# Shaping an antibody against a DUF1858 domain

The target, a bacterial DUF1858 domain-containing protein, ends in an aspartate, an acidic residue just beyond its last helix. The binder is an antibody Fv.

Target: MENTKKITGDMLVGQICAEHPEAVPALQAVGMHCLGCPSSQMESLKDAAFVHGLDPEKVVAAVNAALAD

Starting design: VH: QVQLQQSGPGLVKPSQTLSLTCGISGDSITSPLAVWNWLRQSPSRGLEWLGRTIVFPNVLNDYAVSMKSRITINPDTSRNQFSLQLNSVTPEDTAVYYCARRVYNEEGGERYISQVWGRGTLVTVSS VL: QSVLTQPPSASGTPGQRVTISCSGSSSNIGRRNVNWYQQVPGKPPKLLIYYDDERPSGVSDRFSGSKSGTSASLAISGLQSEDEADYYCEARDRSLNARVFGGGTKLTVL

All structures and outcomes here are computed, not measured, and each design is judged at its predicted interface.

Antibody residues are marked heavy or light and numbered sequentially along each chain; unmarked residues are the target's. Initially, heavy R52, heavy R102 and light R99 form salt bridges with the terminal D69, while CDR-H2 lies across the target's helices. Each mutant is compared with the parent sequence, the best design so far.

## 1. What do heavy Y104W and light R32Y do?

Prediction: The mutant scores far below the starting design. In CDR-H3, tryptophan keeps the hydrogen bond to D69 but loses A65. In CDR-L1, tyrosine gives up arginine's hydrogen bonds to the backbone of L67, A68 and D69, probably leaving the target's tail less secure.

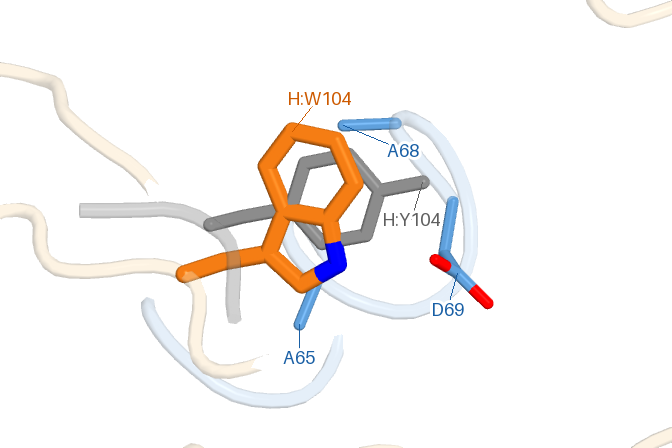
Heavy Y104W beside A65, A68 and D69, with the old side chain gray, the new orange and target residues blue. The close-ups each come from a single predicted structure, whose polar contacts are dashed; the description keeps to bonds found in a majority of the models.

## 2. How do heavy N58F, heavy R111N and light R32K fare?

Prediction: Expected affinity falls sharply, and no reliable complex emerges. The original side chains donate hydrogen bonds to the target's backbone: heavy N58 at A29, heavy R111 at T4 and light R32 at the tail. Phenylalanine cannot do this, and the other replacements have less reach.

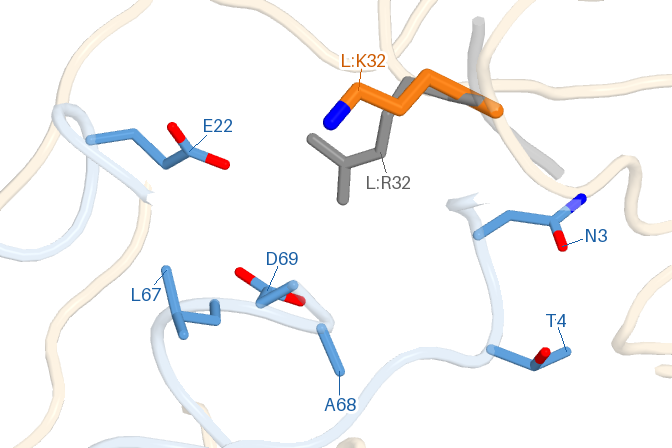
Light R32K near L67, A68 and D69.

## 3. What follows from heavy L33G and V59P?

Prediction: The pair is predicted to be helpful and enters the parent sequence. In CDR-H1, leucine rests against A61, whereas glycine only grazes A61 and A65. Heavy position 59 makes no lasting contact either way. Light R31 gains a salt bridge with E2, but a change in loop shape could also explain the benefit.

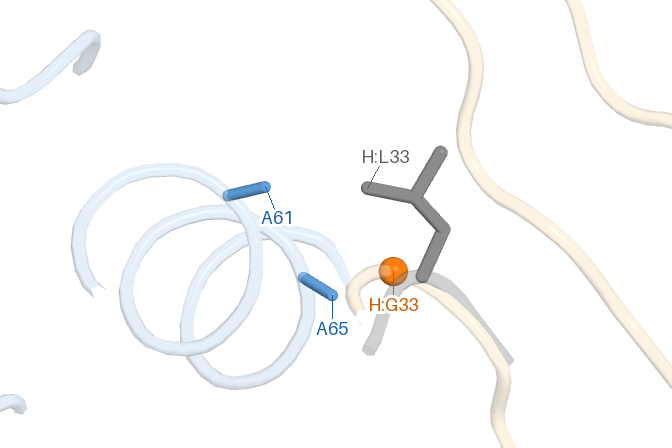
Heavy L33G beside A61 and A65.

## 4. What about heavy V35I and R102S?

Prediction: The mutant underperforms in silico. Isoleucine adds contact with A65, but serine in CDR-H3 cannot replace the salt bridge to D69, and heavy Y104 loses its hydrogen bond there too. Extra packing seems not to repay these polar losses.

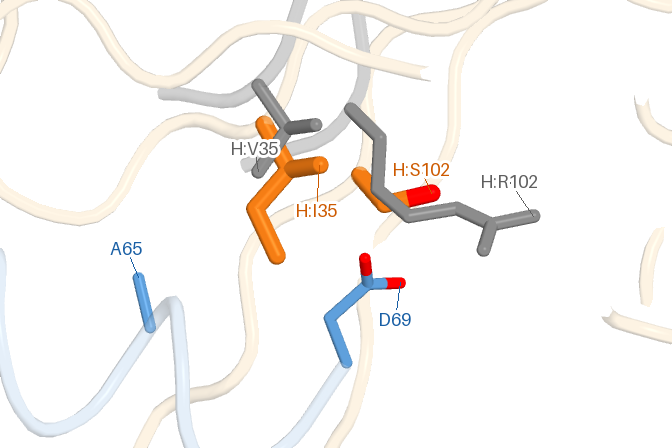
Heavy V35I and R102S with A65 and D69.

## 5. How do heavy P57I, heavy Y104K and light R99Y compare?

Prediction: Predicted affinity decreases greatly. Isoleucine preserves contact with V30 and L54. Lysine bridges to D69 but loses the ring's packing against A65 and A68. Light R99 and heavy R52 both lose their D69 salt bridges, so one new charge pair apparently falls short.

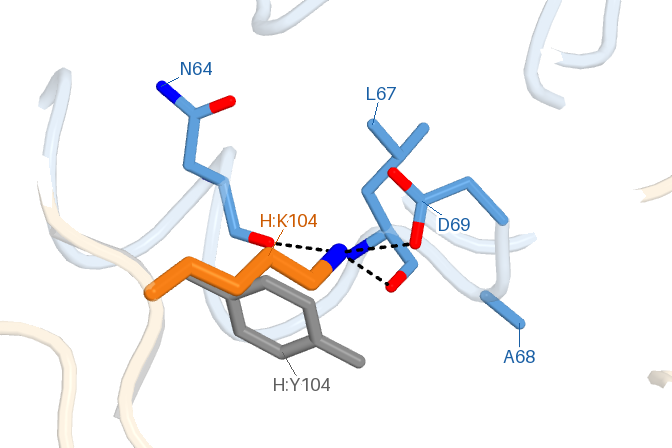
Heavy Y104K near N64, A68 and D69, with the old binder laid onto the new pose.

## 6. What happens with heavy N58V and light R99F?

Prediction: The mutant scores far below the parent sequence. Valine touches A29 without asparagine's hydrogen bond. Phenylalanine in CDR-L3 lies against D69 but cannot balance its charge, and the bridges from heavy R52 and R102 vanish too, suggesting that these arginines work as a group.

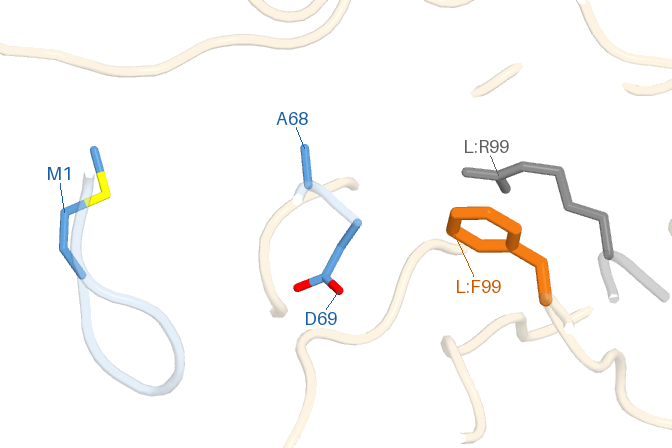
Light R99F near A68 and D69.

## 7. Where do heavy N58E and light R92G lead?

Prediction: They are predicted to be very harmful. Glutamate, a poor hydrogen-bond donor, loses the link to the A29 backbone. Glycine removes light R92's hydrogen bond to the D69 backbone, and light R99's salt bridge also goes.

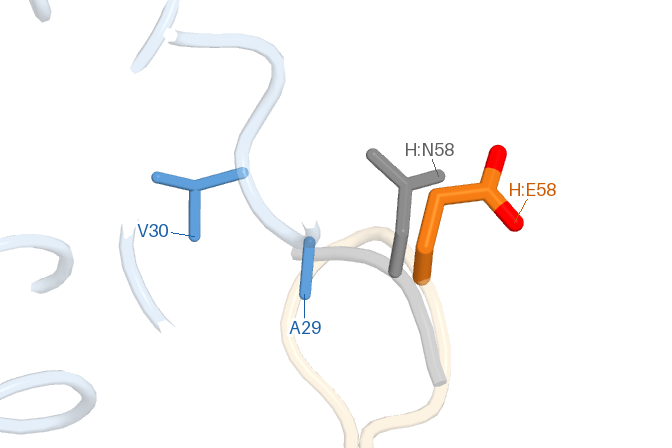
Heavy N58E beside A29 and V30.

## 8. What is the effect of heavy P32L and R102E?

Prediction: The mutant badly underperforms in silico, with no trustworthy placement on the target. Leucine replaces a rigid CDR-H1 proline that rests against K58. Glutamate puts negative charge where arginine pairs with D69, making repulsion a plausible cause.

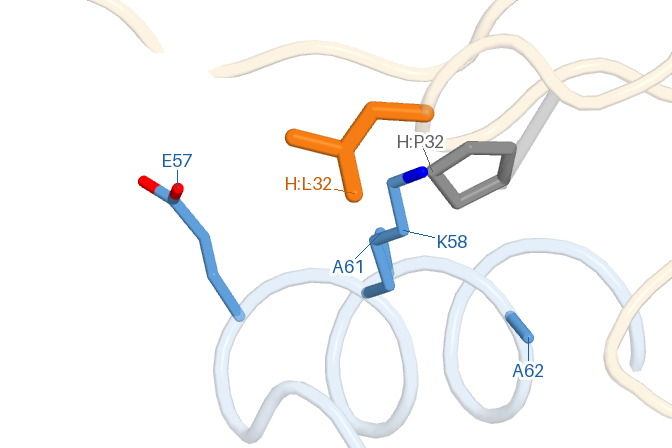
Heavy P32L near K58, A61 and A62.

## 9. How do light R32K, R92Y and R99P perform?

Prediction: They are expected to reduce affinity severely, and the binding arrangement becomes uncertain. All three arginines engage A68 or D69 in the parent sequence. Only lysine keeps the charge, and it lacks arginine's broad array of hydrogen-bond donors.

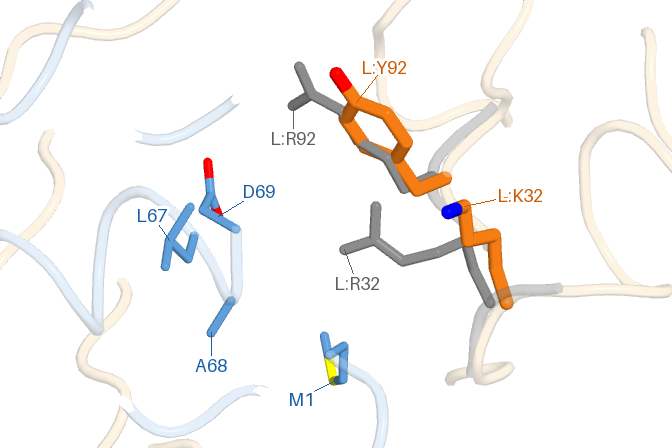
Light R32K and R92Y near A68 and D69, with the mutant laid onto the earlier pose.

## 10. What comes of heavy G33S and R52F?

Prediction: The mutant scores far lower and has no dependable pose. Serine adds a small side chain near A61 and A65. Phenylalanine removes CDR-H2's salt bridge to D69, probably the more disruptive change.

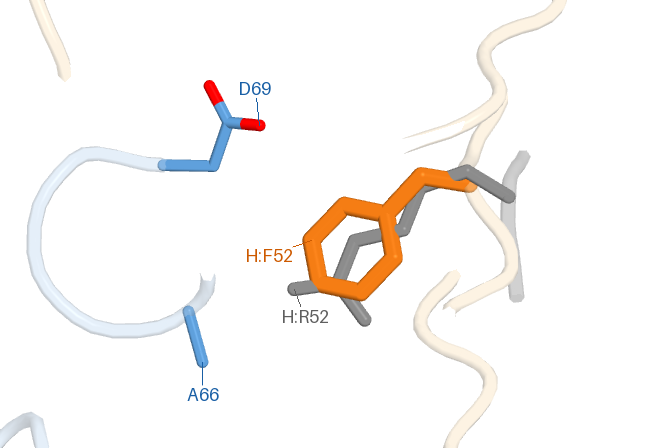
Heavy R52F near A66 and D69.

## 11. What do heavy R52I and F56M change?

Prediction: Predicted affinity drops steeply. Flexible methionine trades phenylalanine's contacts at K58 and V59 for A26, A29, V30, A62 and V63. Isoleucine, however, hardly reaches D69. Wider hydrophobic contact does not appear to make up for the missing salt bridge.

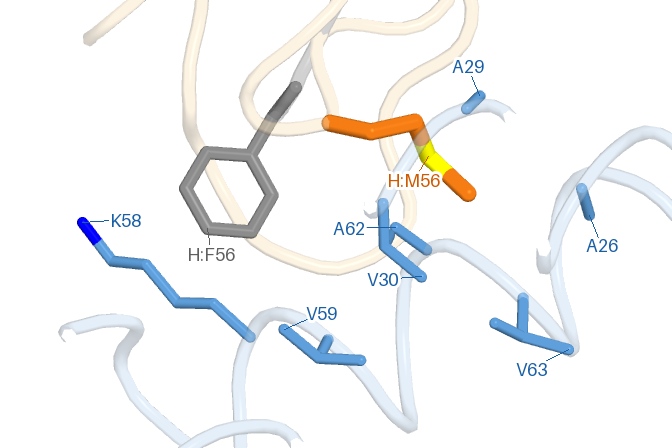
Heavy F56M among A26, A29, V30, K58, V59, A62 and V63.

## 12. What about heavy Y104M, light R32M and light R92H?

Prediction: The combination is predicted to be strongly harmful. Heavy M104 leaves A65, A68 and D69 for K6, and neither light replacement holds the target. Hydrogen bonds to the tail disappear at all three positions, a likely explanation.

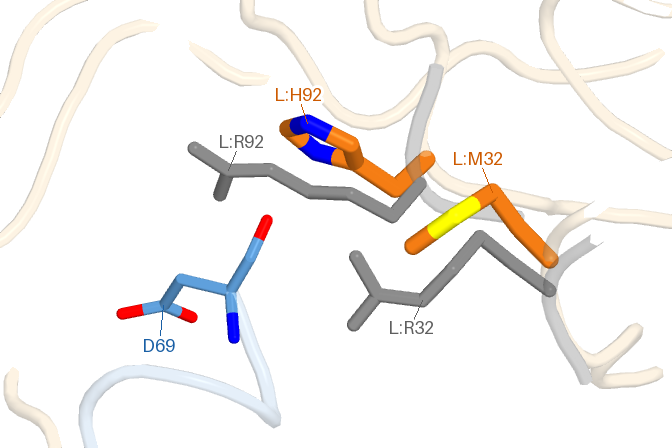
Light R32M and R92H near D69, with the old binder laid onto the new pose.

## 13. How do heavy R52K, heavy N58M and light R32N fare?

Prediction: The mutant greatly underperforms in silico. Lysine keeps the D69 salt bridge, but methionine loses the hydrogen bond to A29, and the short asparagine loses the one to A68. Keeping that charge pair seems insufficient without these backbone anchors.

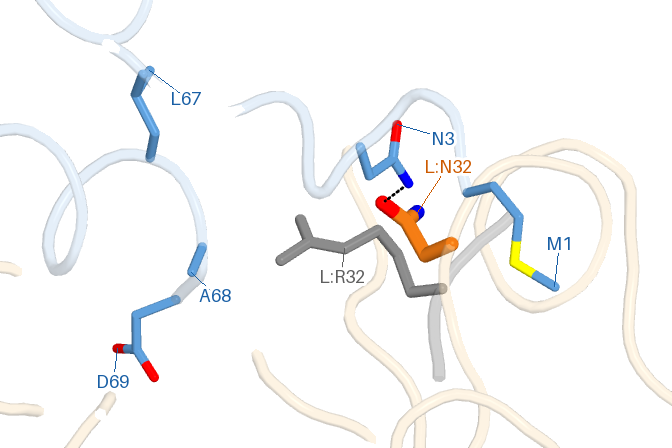
Light R32N near N3, A68 and D69.

## 14. What follows from heavy V103L, G109D and R111Q?

Prediction: These CDR-H3 mutations are expected to enhance affinity and are carried forward. Heavy position 109, previously unengaged, makes a backbone-to-backbone hydrogen bond with K5. Glutamine makes another with N3 and lies against K5, whereas arginine only brushes K6. Heavy position 103 stays out of contact. Pairing with the target's N-terminal backbone seems to outweigh the lost bonds from light R31 and R92.

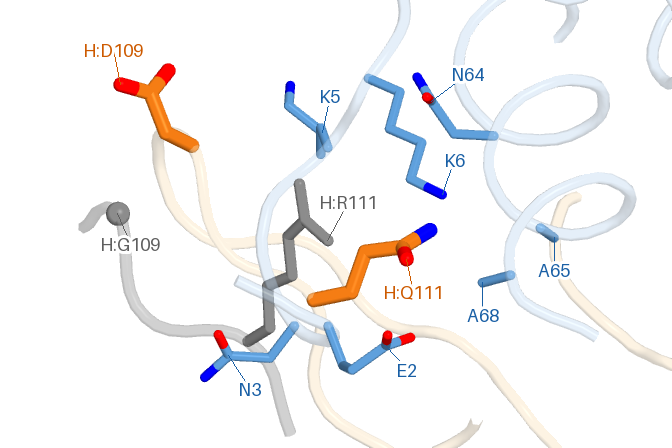
Heavy R111Q and G109D beside N3, K5 and K6.

## 15. What happens with heavy L60V, heavy E110Y and light R92K?

Prediction: The mutant scores above its predecessor and becomes the parent sequence. The smaller valine keeps P25 but releases A26. Tyrosine lays its broad ring against N3 and T4, where glutamate makes only glancing contact. Lysine restores the hydrogen bond to the D69 backbone. Either gain could contribute.

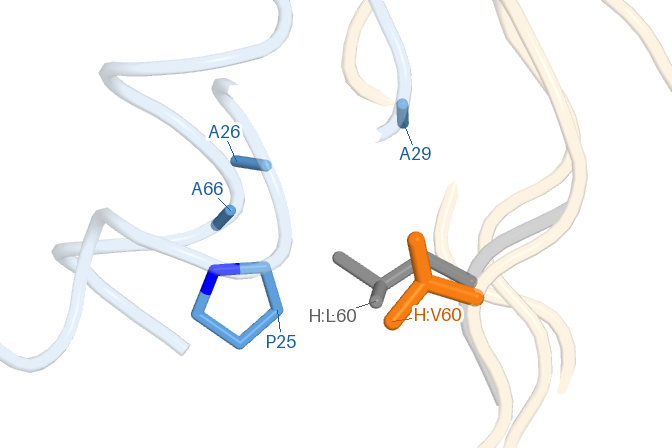
Heavy L60V near P25, A26 and A29.

## 16. Where do heavy R102G and light D52K lead?

Prediction: Predicted affinity decreases sharply, and the binder shifts. Glycine removes one D69 salt bridge, and heavy R52's goes with it. Light position 52, in CDR-L2, has no lasting contact with either charge, so the losses at D69 are the likelier cause.

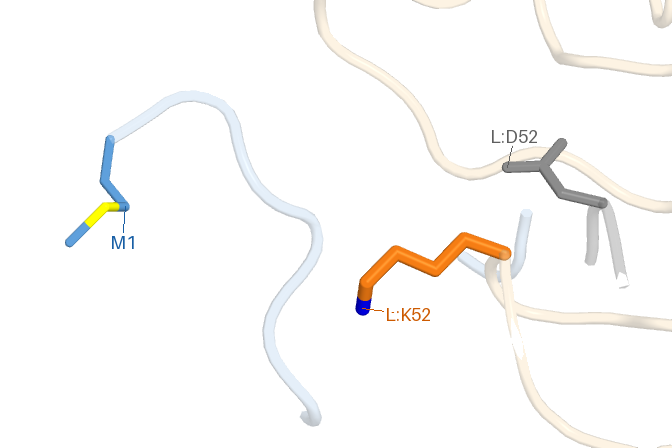
Light D52K near M1.

## 17. What is the effect of heavy F56V and light N33L?

Prediction: The mutant scores far lower. Valine keeps A62 and gains V30 but loses K58 and V59, while leucine merely brushes M1 instead of E2. The binder moves and heavy P57 leaves A29 and V30, suggesting that the larger ring helps seat CDR-H2.

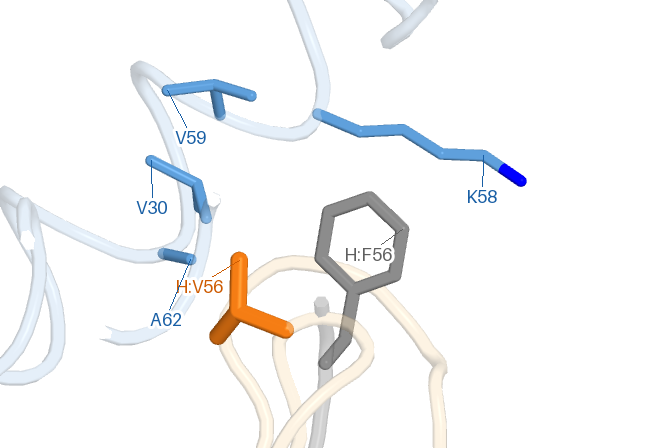
Heavy F56V among V30, K58, V59 and A62.

## 18. How do heavy G33V, heavy V60P and light D52R compare?

Prediction: They are expected to reduce affinity greatly. Valine adds bulk against A61, proline loses P25, and arginine only skims E2. The binder shifts, and heavy P57 and N58 lose their packing at A29, possibly through crowding or a reshaped CDR-H2.

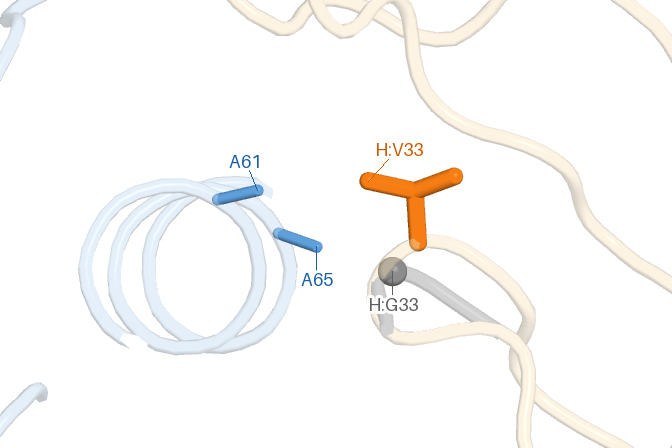
Heavy G33V beside A61 and A65.

## The resulting design

Mutant 15 is the best overall, scoring far above the start with a confidently predicted interface. It carries heavy L33G, V59P, L60V, V103L, G109D, E110Y and R111Q, plus light R92K.

Final design: VH: QVQLQQSGPGLVKPSQTLSLTCGISGDSITSPGAVWNWLRQSPSRGLEWLGRTIVFPNPVNDYAVSMKSRITINPDTSRNQFSLQLNSVTPEDTAVYYCARRLYNEEGDYQYISQVWGRGTLVTVSS VL: QSVLTQPPSASGTPGQRVTISCSGSSSNIGRRNVNWYQQVPGKPPKLLIYYDDERPSGVSDRFSGSKSGTSASLAISGLQSEDEADYYCEAKDRSLNARVFGGGTKLTVL

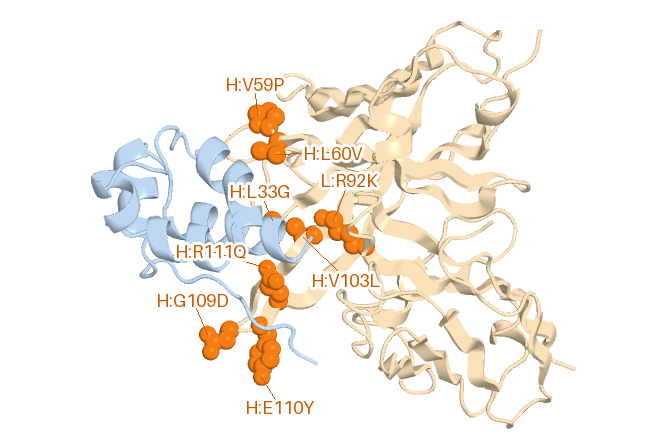
The final complex, target pale blue and binder pale orange, with changed side chains as orange spheres.

## What this target wants

Mutations always come in groups here, so each position's role is inferred. The predictions favor surrounding D69 with positive charges and hydrogen-bond donors: arginines at heavy 52, heavy 102 and light 99 for salt bridges, light R32 and K92 for the tail's backbone, and heavy Y104 for both packing and a hydrogen bond.

Along the helices, they favor an aromatic ring at heavy 56, compact nonpolar residues at heavy 57 and 60, and heavy N58 bonded to A29. Glycine appears to suit heavy 33. At the target's N-terminus, they favor backbone pairing through heavy D109 and Q111, with heavy Y110 against N3 and T4.

They disfavor neutral or acidic replacements for the arginines around D69, and trading backbone hydrogen bonds for hydrophobic contact.